# A nanobody against a small secreted protein from leotiomyceta

A phenylalanine on a loop of the target, a small secreted protein from leotiomyceta, meets framework and CDR side chains of the nanobody alike. Around it lie acidic residues and strands bearing further aromatic rings. All structures and effects on binding described here come from a prediction model, so they are plausible estimates rather than measurements.

The target sequence, possibly a single domain of the protein: MQISQLLLATGLFASSILAAPITSSDWTILDMKCVCNGKNTSCTWTFGIDSGLGTTDCTFIVEASDASHANGGPSTCGAYTVSSGWSGEFDPTNGFTTLSVANEETGQIIWPAYTDEQLADGNVVKPDQSYAPTAFP

The starting nanobody, numbered sequentially rather than by an antibody scheme: QWQLVESGGGLVQAGGSLRLSCTASGFTMIYYIMGWYRQTAGNEREWVAFIFLGGTTKYADSVKGRFTISRDNAKNTVYLQMNSLKPEDTAVYYCAAFDLFRNGISHWGQGTPVTVSS

Computed backbone of the complex, before any changes:
Amino acid sequence: MQISQLLLATGLFASSILAAPITSSDWTILDMKCVCNGKNTSCTWTFGIDSGLGTTDCTFIVEASDASHANGGPSTCGAYTVSSGWSGEFDPTNGFTTLSVANEETGQIIWPAYTDEQLADGNVVKPDQSYAPTAFP
Amino acid sequence: QWQLVESGGGLVQAGGSLRLSCTASGFTMIYYIMGWYRQTAGNEREWVAFIFLGGTTKYADSVKGRFTISRDNAKNTVYLQMNSLKPEDTAVYYCAAFDLFRNGISHWGQGTPVTVSS
């Protein structure tokens, strides 16, 4: 998978302005955050998905008795299907959430991941994270 | 067939350094969160570190500041740079692959022994 978008910045004075095909671009997850209520029975995930063709805003809610450590989805965000899974399997005090963000029309998927520490206190995760999409397995 | 193969273990004096490698064959690491564990005789495996595909890392308190996990997806390899080694770091070190699709560890290496002498 080629991610040659940095060449566009350096190659703006190159002779092949958009004449060469660009075969793929990374998807960027924008402004990821997870805000849970005080009882930790409901967590709201918000983020944007930018695949290079504009931004899709996504909000989904996970409701469970330990919502910040629960699995969520599937939910629909525009053309994307989003699910999440929490794990503490490496270490229970260093848990993390992995999302699947799939475009069903193109058959492409990314797997963003965020630690409990990155998401703490409802913070927006910075910097935004980018991923090269792959075909569905 | 798919495997995780560790290398780089051995005997080192306290205060020294080692770099462990773990190379995957038969599958690609781009779908996996990679981690290291260690195990001393008669004890359960102790988690050491993990690294996301995008490079975010976490460490056990006992190794923070001394160990660094890294990955090279093009070489299908994860590393553990171990500095300022102590006799307490003596263990068999295992790499593990956490399958993002399954939400769980699916592959383990066979282990590489590290001995830190005083």
């Amino acid at each position: 998978m080629q991610i040659s978008q940095l060449l566009l910045a350096t190659g703006l004075f190159a002779s092949s302005i958009l004449a060469a095909p660009i075969t793929s671009s990374d998807w960027t997850i924008l402004d990821m955050k997870c805000v849970c209520n005080g009882k930790n029975t409901s967590c709201t995930w918000t983020f944007g998905i930018d695949s290079g063709l504009g931004t899709t805003d996504c909000t989904f809610i996970v409701e469970a008795s330990d919502a910040s450590h629960a699995n969520g989805g599937p939910s629909t965000c525009g053309a994307y299907t989003v699910s999440s899974g929490w794990s503490g399997e490496f270490d229970p005090t260093n848990g993390f959430t992995t999302l699947s963000v799939a475009n069903e029309e193109t058959g492409q998927i990314i797997w963003p991941a965020y630690t409990d520490e990155q998401l703490a206190d409802g913070n927006v995760v910075k910097p935004d994270q980018s991923y090269a999409p792959t075909a569905f397995p | 067939q798919w495997q995780l193969v560790e290398s780089g273990g051995g005997l080192v004096q306290a205060g020294g350094s080692l770099r462990l490698s773990c190379t995957a064959s038969g599958f690609t690491m781009i779908y996996y969160i990679m981690g290291w564990y260690r195990q001393t005789a008669g004890n359960e495996r102790e988690w050491v570190a993990f690294i996301f595909l995008g490079g975010t890392t976490k460490y056990a308190d006992s190794v923070k500041g001394r160990f660094t996990i890294s990955r090279d997806n093009a070489k299908n390899t994860v590393y553990l740079q171990m500095n300022s080694l102590k006799p307490e770091d003596t263990a068999v070190y295992y790499c593990a692959a956490f399958d993002l699709f399954r939400n769980g560890i699916s592959h383990w290496g066979q282990g590489t022994p590290v001995t830190v002498s005083s």

In the starting complex, binder I33, Y37, W47, F50, F98 and I105 surround target F90, and several also reach target F96. On one flank, binder K58 forms a salt bridge with target E117. On another, binder L100 and F101 rest against target W111. Each variant is made from, and compared with, the best design so far, called the parent.

## I30->T, F50->R and L100->K

Combining I30->T, F50->R and L100->K sends computed binding sharply down. In the parent, I30 only grazes target T134, but F50 in CDR2 lies against target F90 and F96, and L100 in CDR3 against target T98 and W111. The variant cannot be placed reliably on the target. Putting charges into these largely hydrophobic contacts is a likely cause, although no single mutation can be blamed.

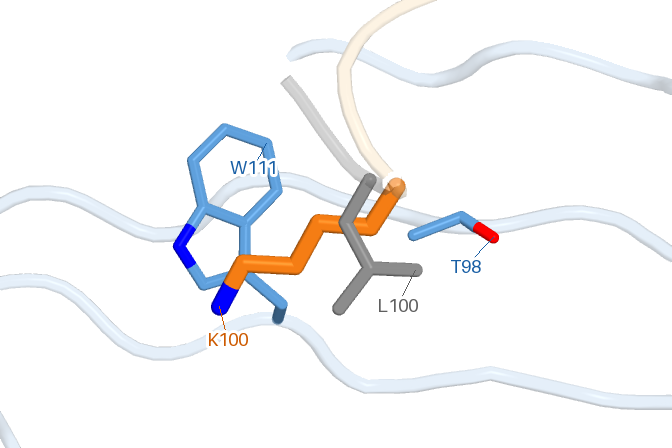
L100->K near target T98 and W111, with the variant laid onto the parent's pose, the old side chain gray, the new one orange and target residues blue. The close-ups each come from a single predicted structure, whose polar contacts are dashed; the text counts only contacts that most of the models share.

## T56->N and L100->R

The variant carrying T56->N and L100->R is a far poorer predicted binder, and its position on the target is uncertain. The parent's T56 makes only glancing contact with target T115 and Q118. Suspicion therefore falls more on the charged arginine replacing leucine beside target W111, though the effects are not separated.

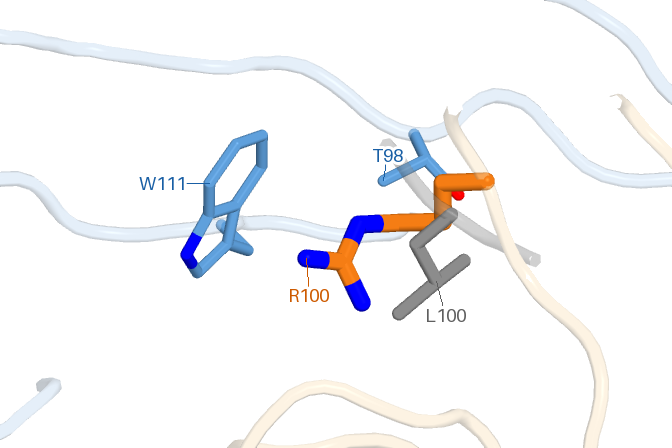
L100->R beside target T98 and W111.

## K58->R

On its own, K58->R is predicted to impair binding severely. This CDR2 lysine hydrogen-bonds to target N94, leans on T115 and pairs with E117, whereas the arginine variant yields no dependable complex. Since the charge is conserved, the site presumably depends on lysine's shape and accommodates the broad guanidinium group poorly.

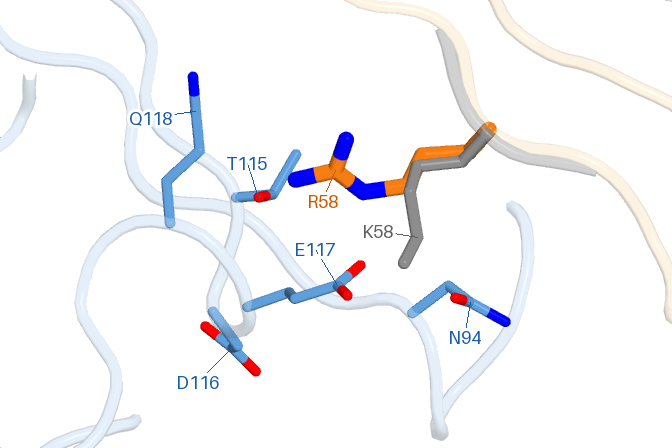
K58->R, laid onto the parent's pose, near target N94, T115 and E117.

## Y31->L and F98->L

Together, Y31->L and F98->L bring a large predicted loss. The parent's Y31, in CDR1, hydrogen-bonds to target T134, while F98, in CDR3, sits against target S87, F90 and F96. Leucine offers neither a hydroxyl nor an aromatic face, so either mutation could explain why the variant has no well-defined binding mode.

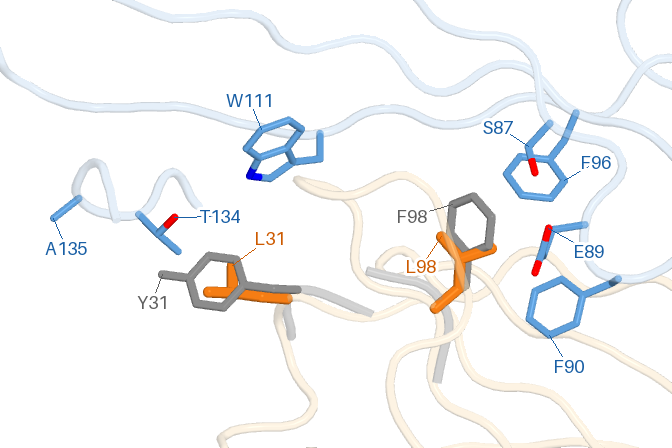
F98->L and Y31->L with target residues including S87, F90, F96 and T134.

## M29->I

M29->I leaves computed binding essentially unchanged. Neither side chain at this CDR1 position keeps a consistent contact with the target. Binder K58 loses its contact with target T115 at no evident cost, and the starting design remains the parent.

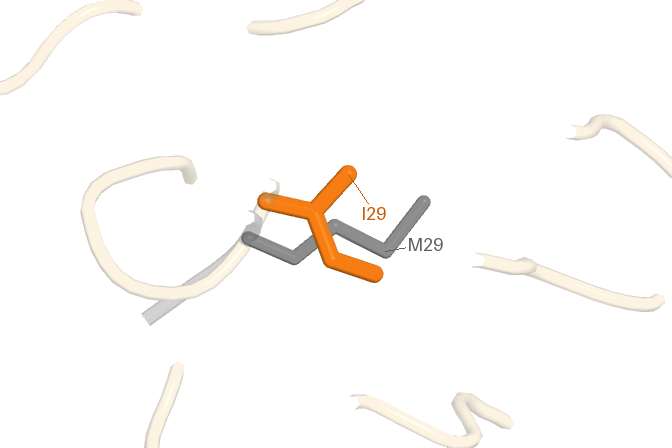
M29->I, with no target residue close enough to be drawn.

## G54->Q

G54->Q is predicted to improve binding. Glycine at this CDR2 position has no lasting contact, whereas glutamine reaches target Y131. The added surface apparently outweighs the loss of the hydrogen bond between binder K58 and target N94. This variant becomes the parent.

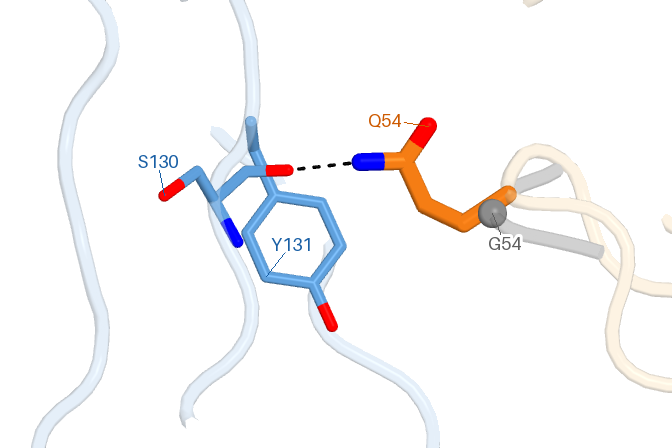
G54->Q next to target S130 and Y131.

## K58->R in the Q54 background

Applied to the new parent, K58->R again ranks far worse and gives no trustworthy placement. Here the lysine contacts target T115 and forms its salt bridge with E117, but already lacks the hydrogen bond to N94. That bond is thus unlikely to explain the preference for lysine, and the fit around the salt bridge is a better candidate.

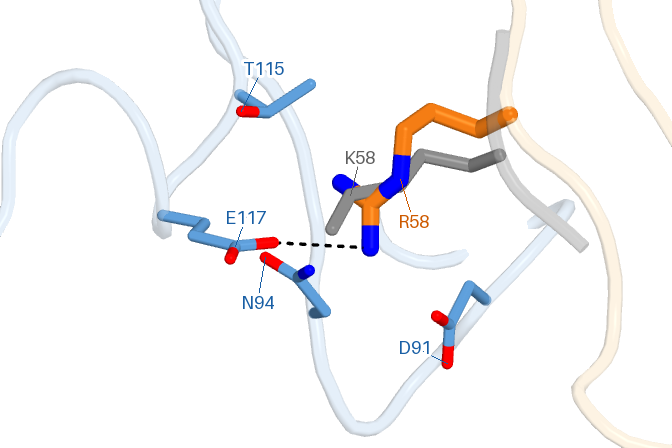
K58->R among target D91, N94, T115 and E117.

## F101->N and G104->R

With F101->N and G104->R in CDR3, computed binding goes up, and both mutations are carried forward. N101 keeps the phenylalanine's contact with target W111 but gives up P137, while binder Y31 now also reaches W111. R104, like the glycine before it, only brushes target E89. Longer-range attraction to that glutamate may help, but the contacts do not clearly explain the gain.

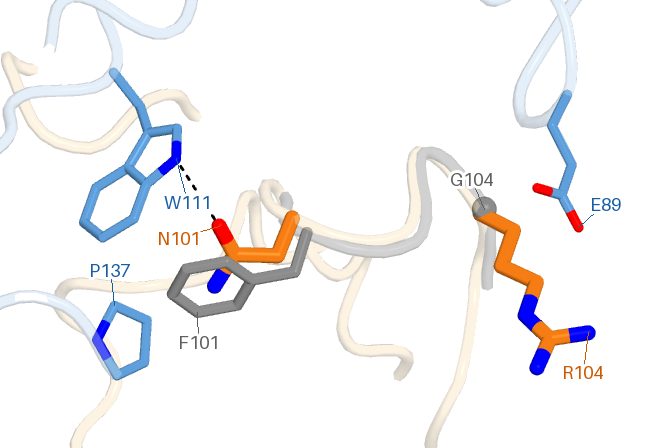
F101->N and G104->R with target E89, W111 and P137.

## T56->I, F98->Y and S106->T

T56->I, F98->Y and S106->T produce a better predicted binder, which becomes the parent. Y98 retains the ring's contacts with target S87, F90 and F96, adds E89, and hydrogen-bonds to S87. I56 settles against target Q118, which threonine scarcely reached, while position 106 stays out of the interface. Elsewhere, binder Q54 gains target Q129, and binder N103 loses target G85 and its hydrogen bond to the W86 backbone. Tyrosine suits an aromatic patch edged by a serine, but the gain belongs to the combination.

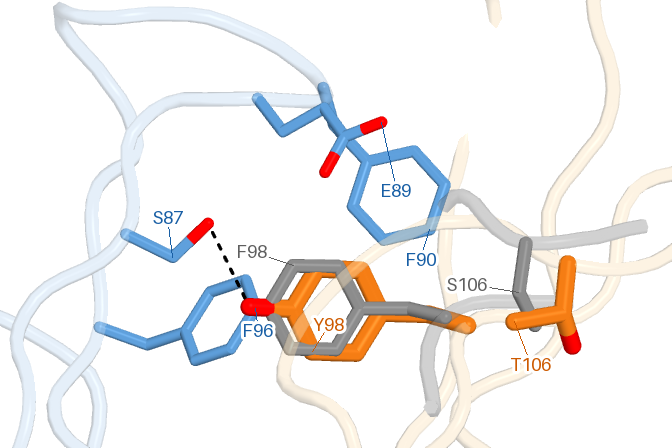
F98->Y and S106->T with target S87, E89, F90 and F96.

## G35->F, F52->V and Y98->D

A steep predicted loss follows G35->F, F52->V and Y98->D, with no reliable complex to inspect. Binder G35 lies just within reach of target F90, so a ring there may crowd the interface. Valine probably cannot span target F96, A113, Y114 and T115 as F52 does. Aspartate at 98 removes an aromatic partner of target F90 and F96 and brings negative charge near E89. Any of these could contribute.

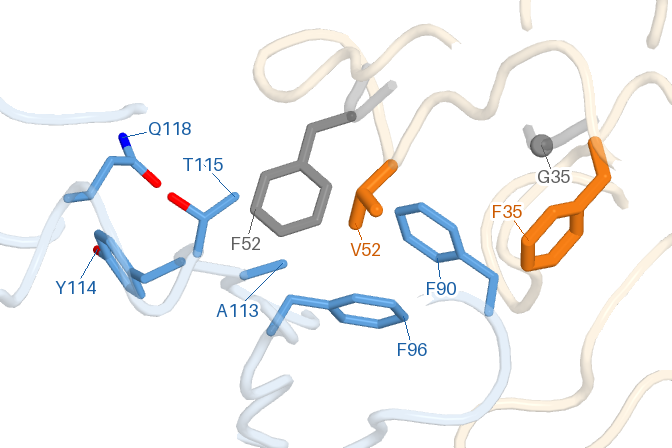
F52->V and G35->F with target residues including F90, F96, A113 and Y114.

## G35->Y, Y59->S and L100->M

The variant with G35->Y, Y59->S and L100->M ranks much worse. M100 preserves leucine's contacts with target T98 and W111, and S59 forfeits only a marginal contact with target N94. Y35 reaches target F96, but binder I33 and F50 both lose target F90, and Q54 loses target Q129. New contacts of F50 and K58 with target T115 and N94 do not compensate. Bulk at position 35 plausibly disturbs the enclosure of target F90, although it is not tested alone.

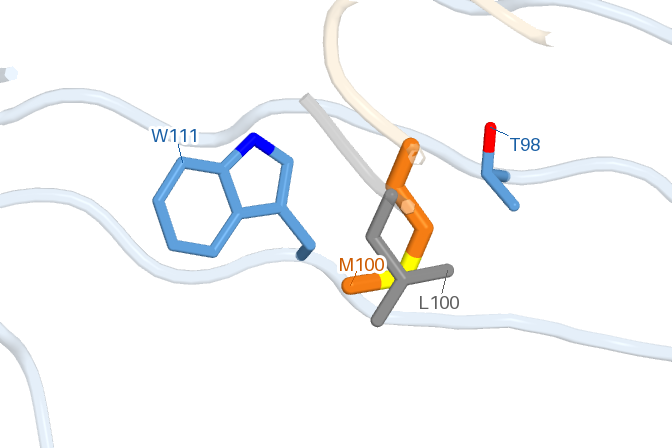
L100->M beside target T98 and W111.

## F52->L and I56->T

F52->L with I56->T makes no clear difference to predicted binding, so the parent stays. L52 holds target A113, Y114 and T115 but not F96, and T56 hydrogen-bonds to target Q118. Binder F50 gains target N94 and T115, and binder L53 gains target Y131, perhaps offsetting the missing ring.

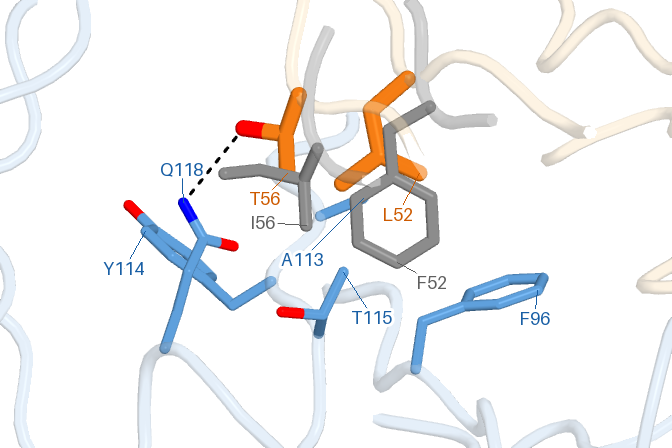
F52->L and I56->T with target F96, A113, Y114, T115 and Q118.

## F50->Y and K58->F

Computed binding falls heavily with F50->Y and K58->F. Y50 still meets target F90 and F96, but F58 touches only target T115 and cannot form the salt bridge with E117. The nanobody shifts, gaining some contacts while Y31, W47 and F52 lose their packing against target T134, N94 and Y114, respectively. The result fits a need for lysine at 58, though the hydroxyl at 50 may also matter.

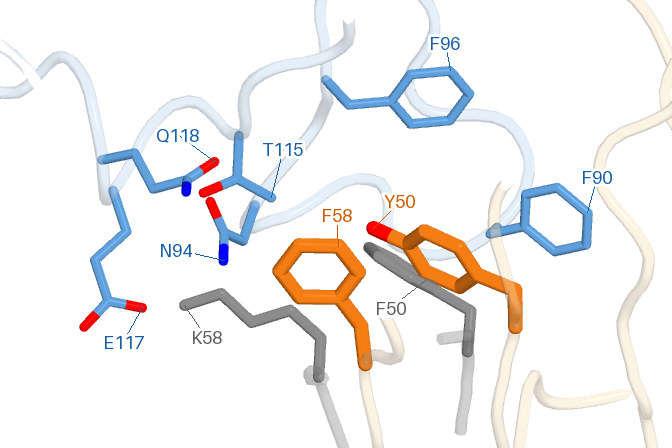
F50->Y and K58->F with target residues including F90, F96, T115 and E117.

## F52->L

Alone, F52->L ranks level with the parent and is not retained. Leucine again keeps target A113, Y114 and T115 and releases F96, while binder F50 picks up target N94. An aromatic ring therefore seems dispensable here, possibly because other binder residues cover target F96.

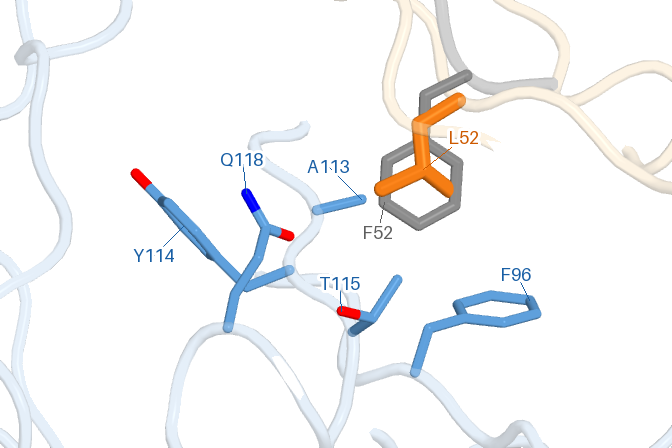
F52->L near target F96, A113, Y114 and T115.

## F52->L and N101->L

Pairing F52->L with N101->L is predicted to be about neutral, and the parent is kept. L52 now contacts only target A113 and Y114, while binder F50 gains target N94 and T115. L101 exchanges target W111 for P137, suggesting that W111 does not need a partner at this position.

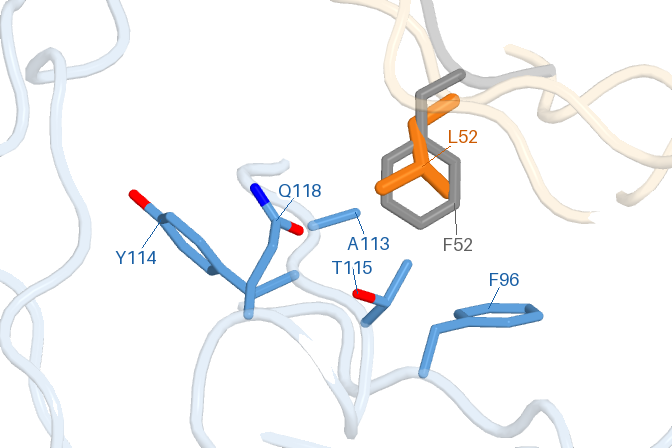
F52->L with target F96, A113, Y114, T115 and Q118.

## G54->Q, T56->I, F98->Y, F101->N, G104->R and S106->T combined

The best design overall carries these six mutations. It ranks far better than the start and has a confidently predicted interface, in which Q54 also hydrogen-bonds to the backbone of target S130.

Its sequence: QWQLVESGGGLVQAGGSLRLSCTASGFTMIYYIMGWYRQTAGNEREWVAFIFLQGITKYADSVKGRFTISRDNAKNTVYLQMNSLKPEDTAVYYCAAYDLNRNRITHWGQGTPVTVSS

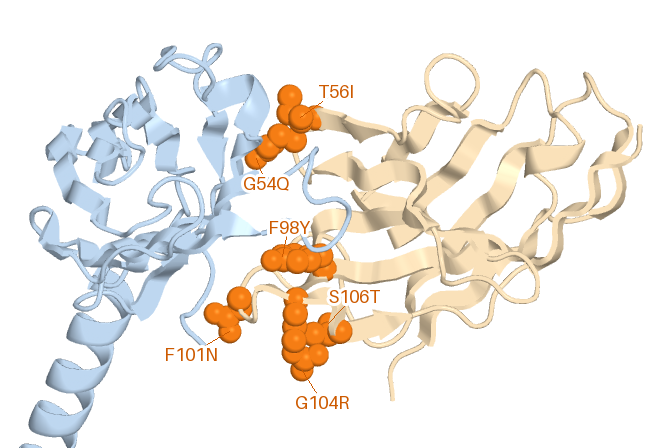
The final complex, with the target pale blue, the binder pale orange and side chains that differ from the start as orange spheres.

The predictions favor a hydrophobic, largely aromatic enclosure for target F90 and F96, built from binder I33, Y37, W47, F50, Y98 and I105. Beside it they favor lysine specifically at 58, facing target E117, and glutamine at 54, reaching target Y131. These two preferences rest on single mutations and are the best supported. Binder Y31 and L100 cover target W111, while position 52 accepts phenylalanine or leucine, and positions 56 and 101 appear to tolerate polar or nonpolar side chains.

The predictions argue against arginine at 58. Less certainly, because the mutations come in groups, they also disfavor charge at 50, 98 or 100, bulky rings at 35, and removal of the aromatic rings at 31 and 98.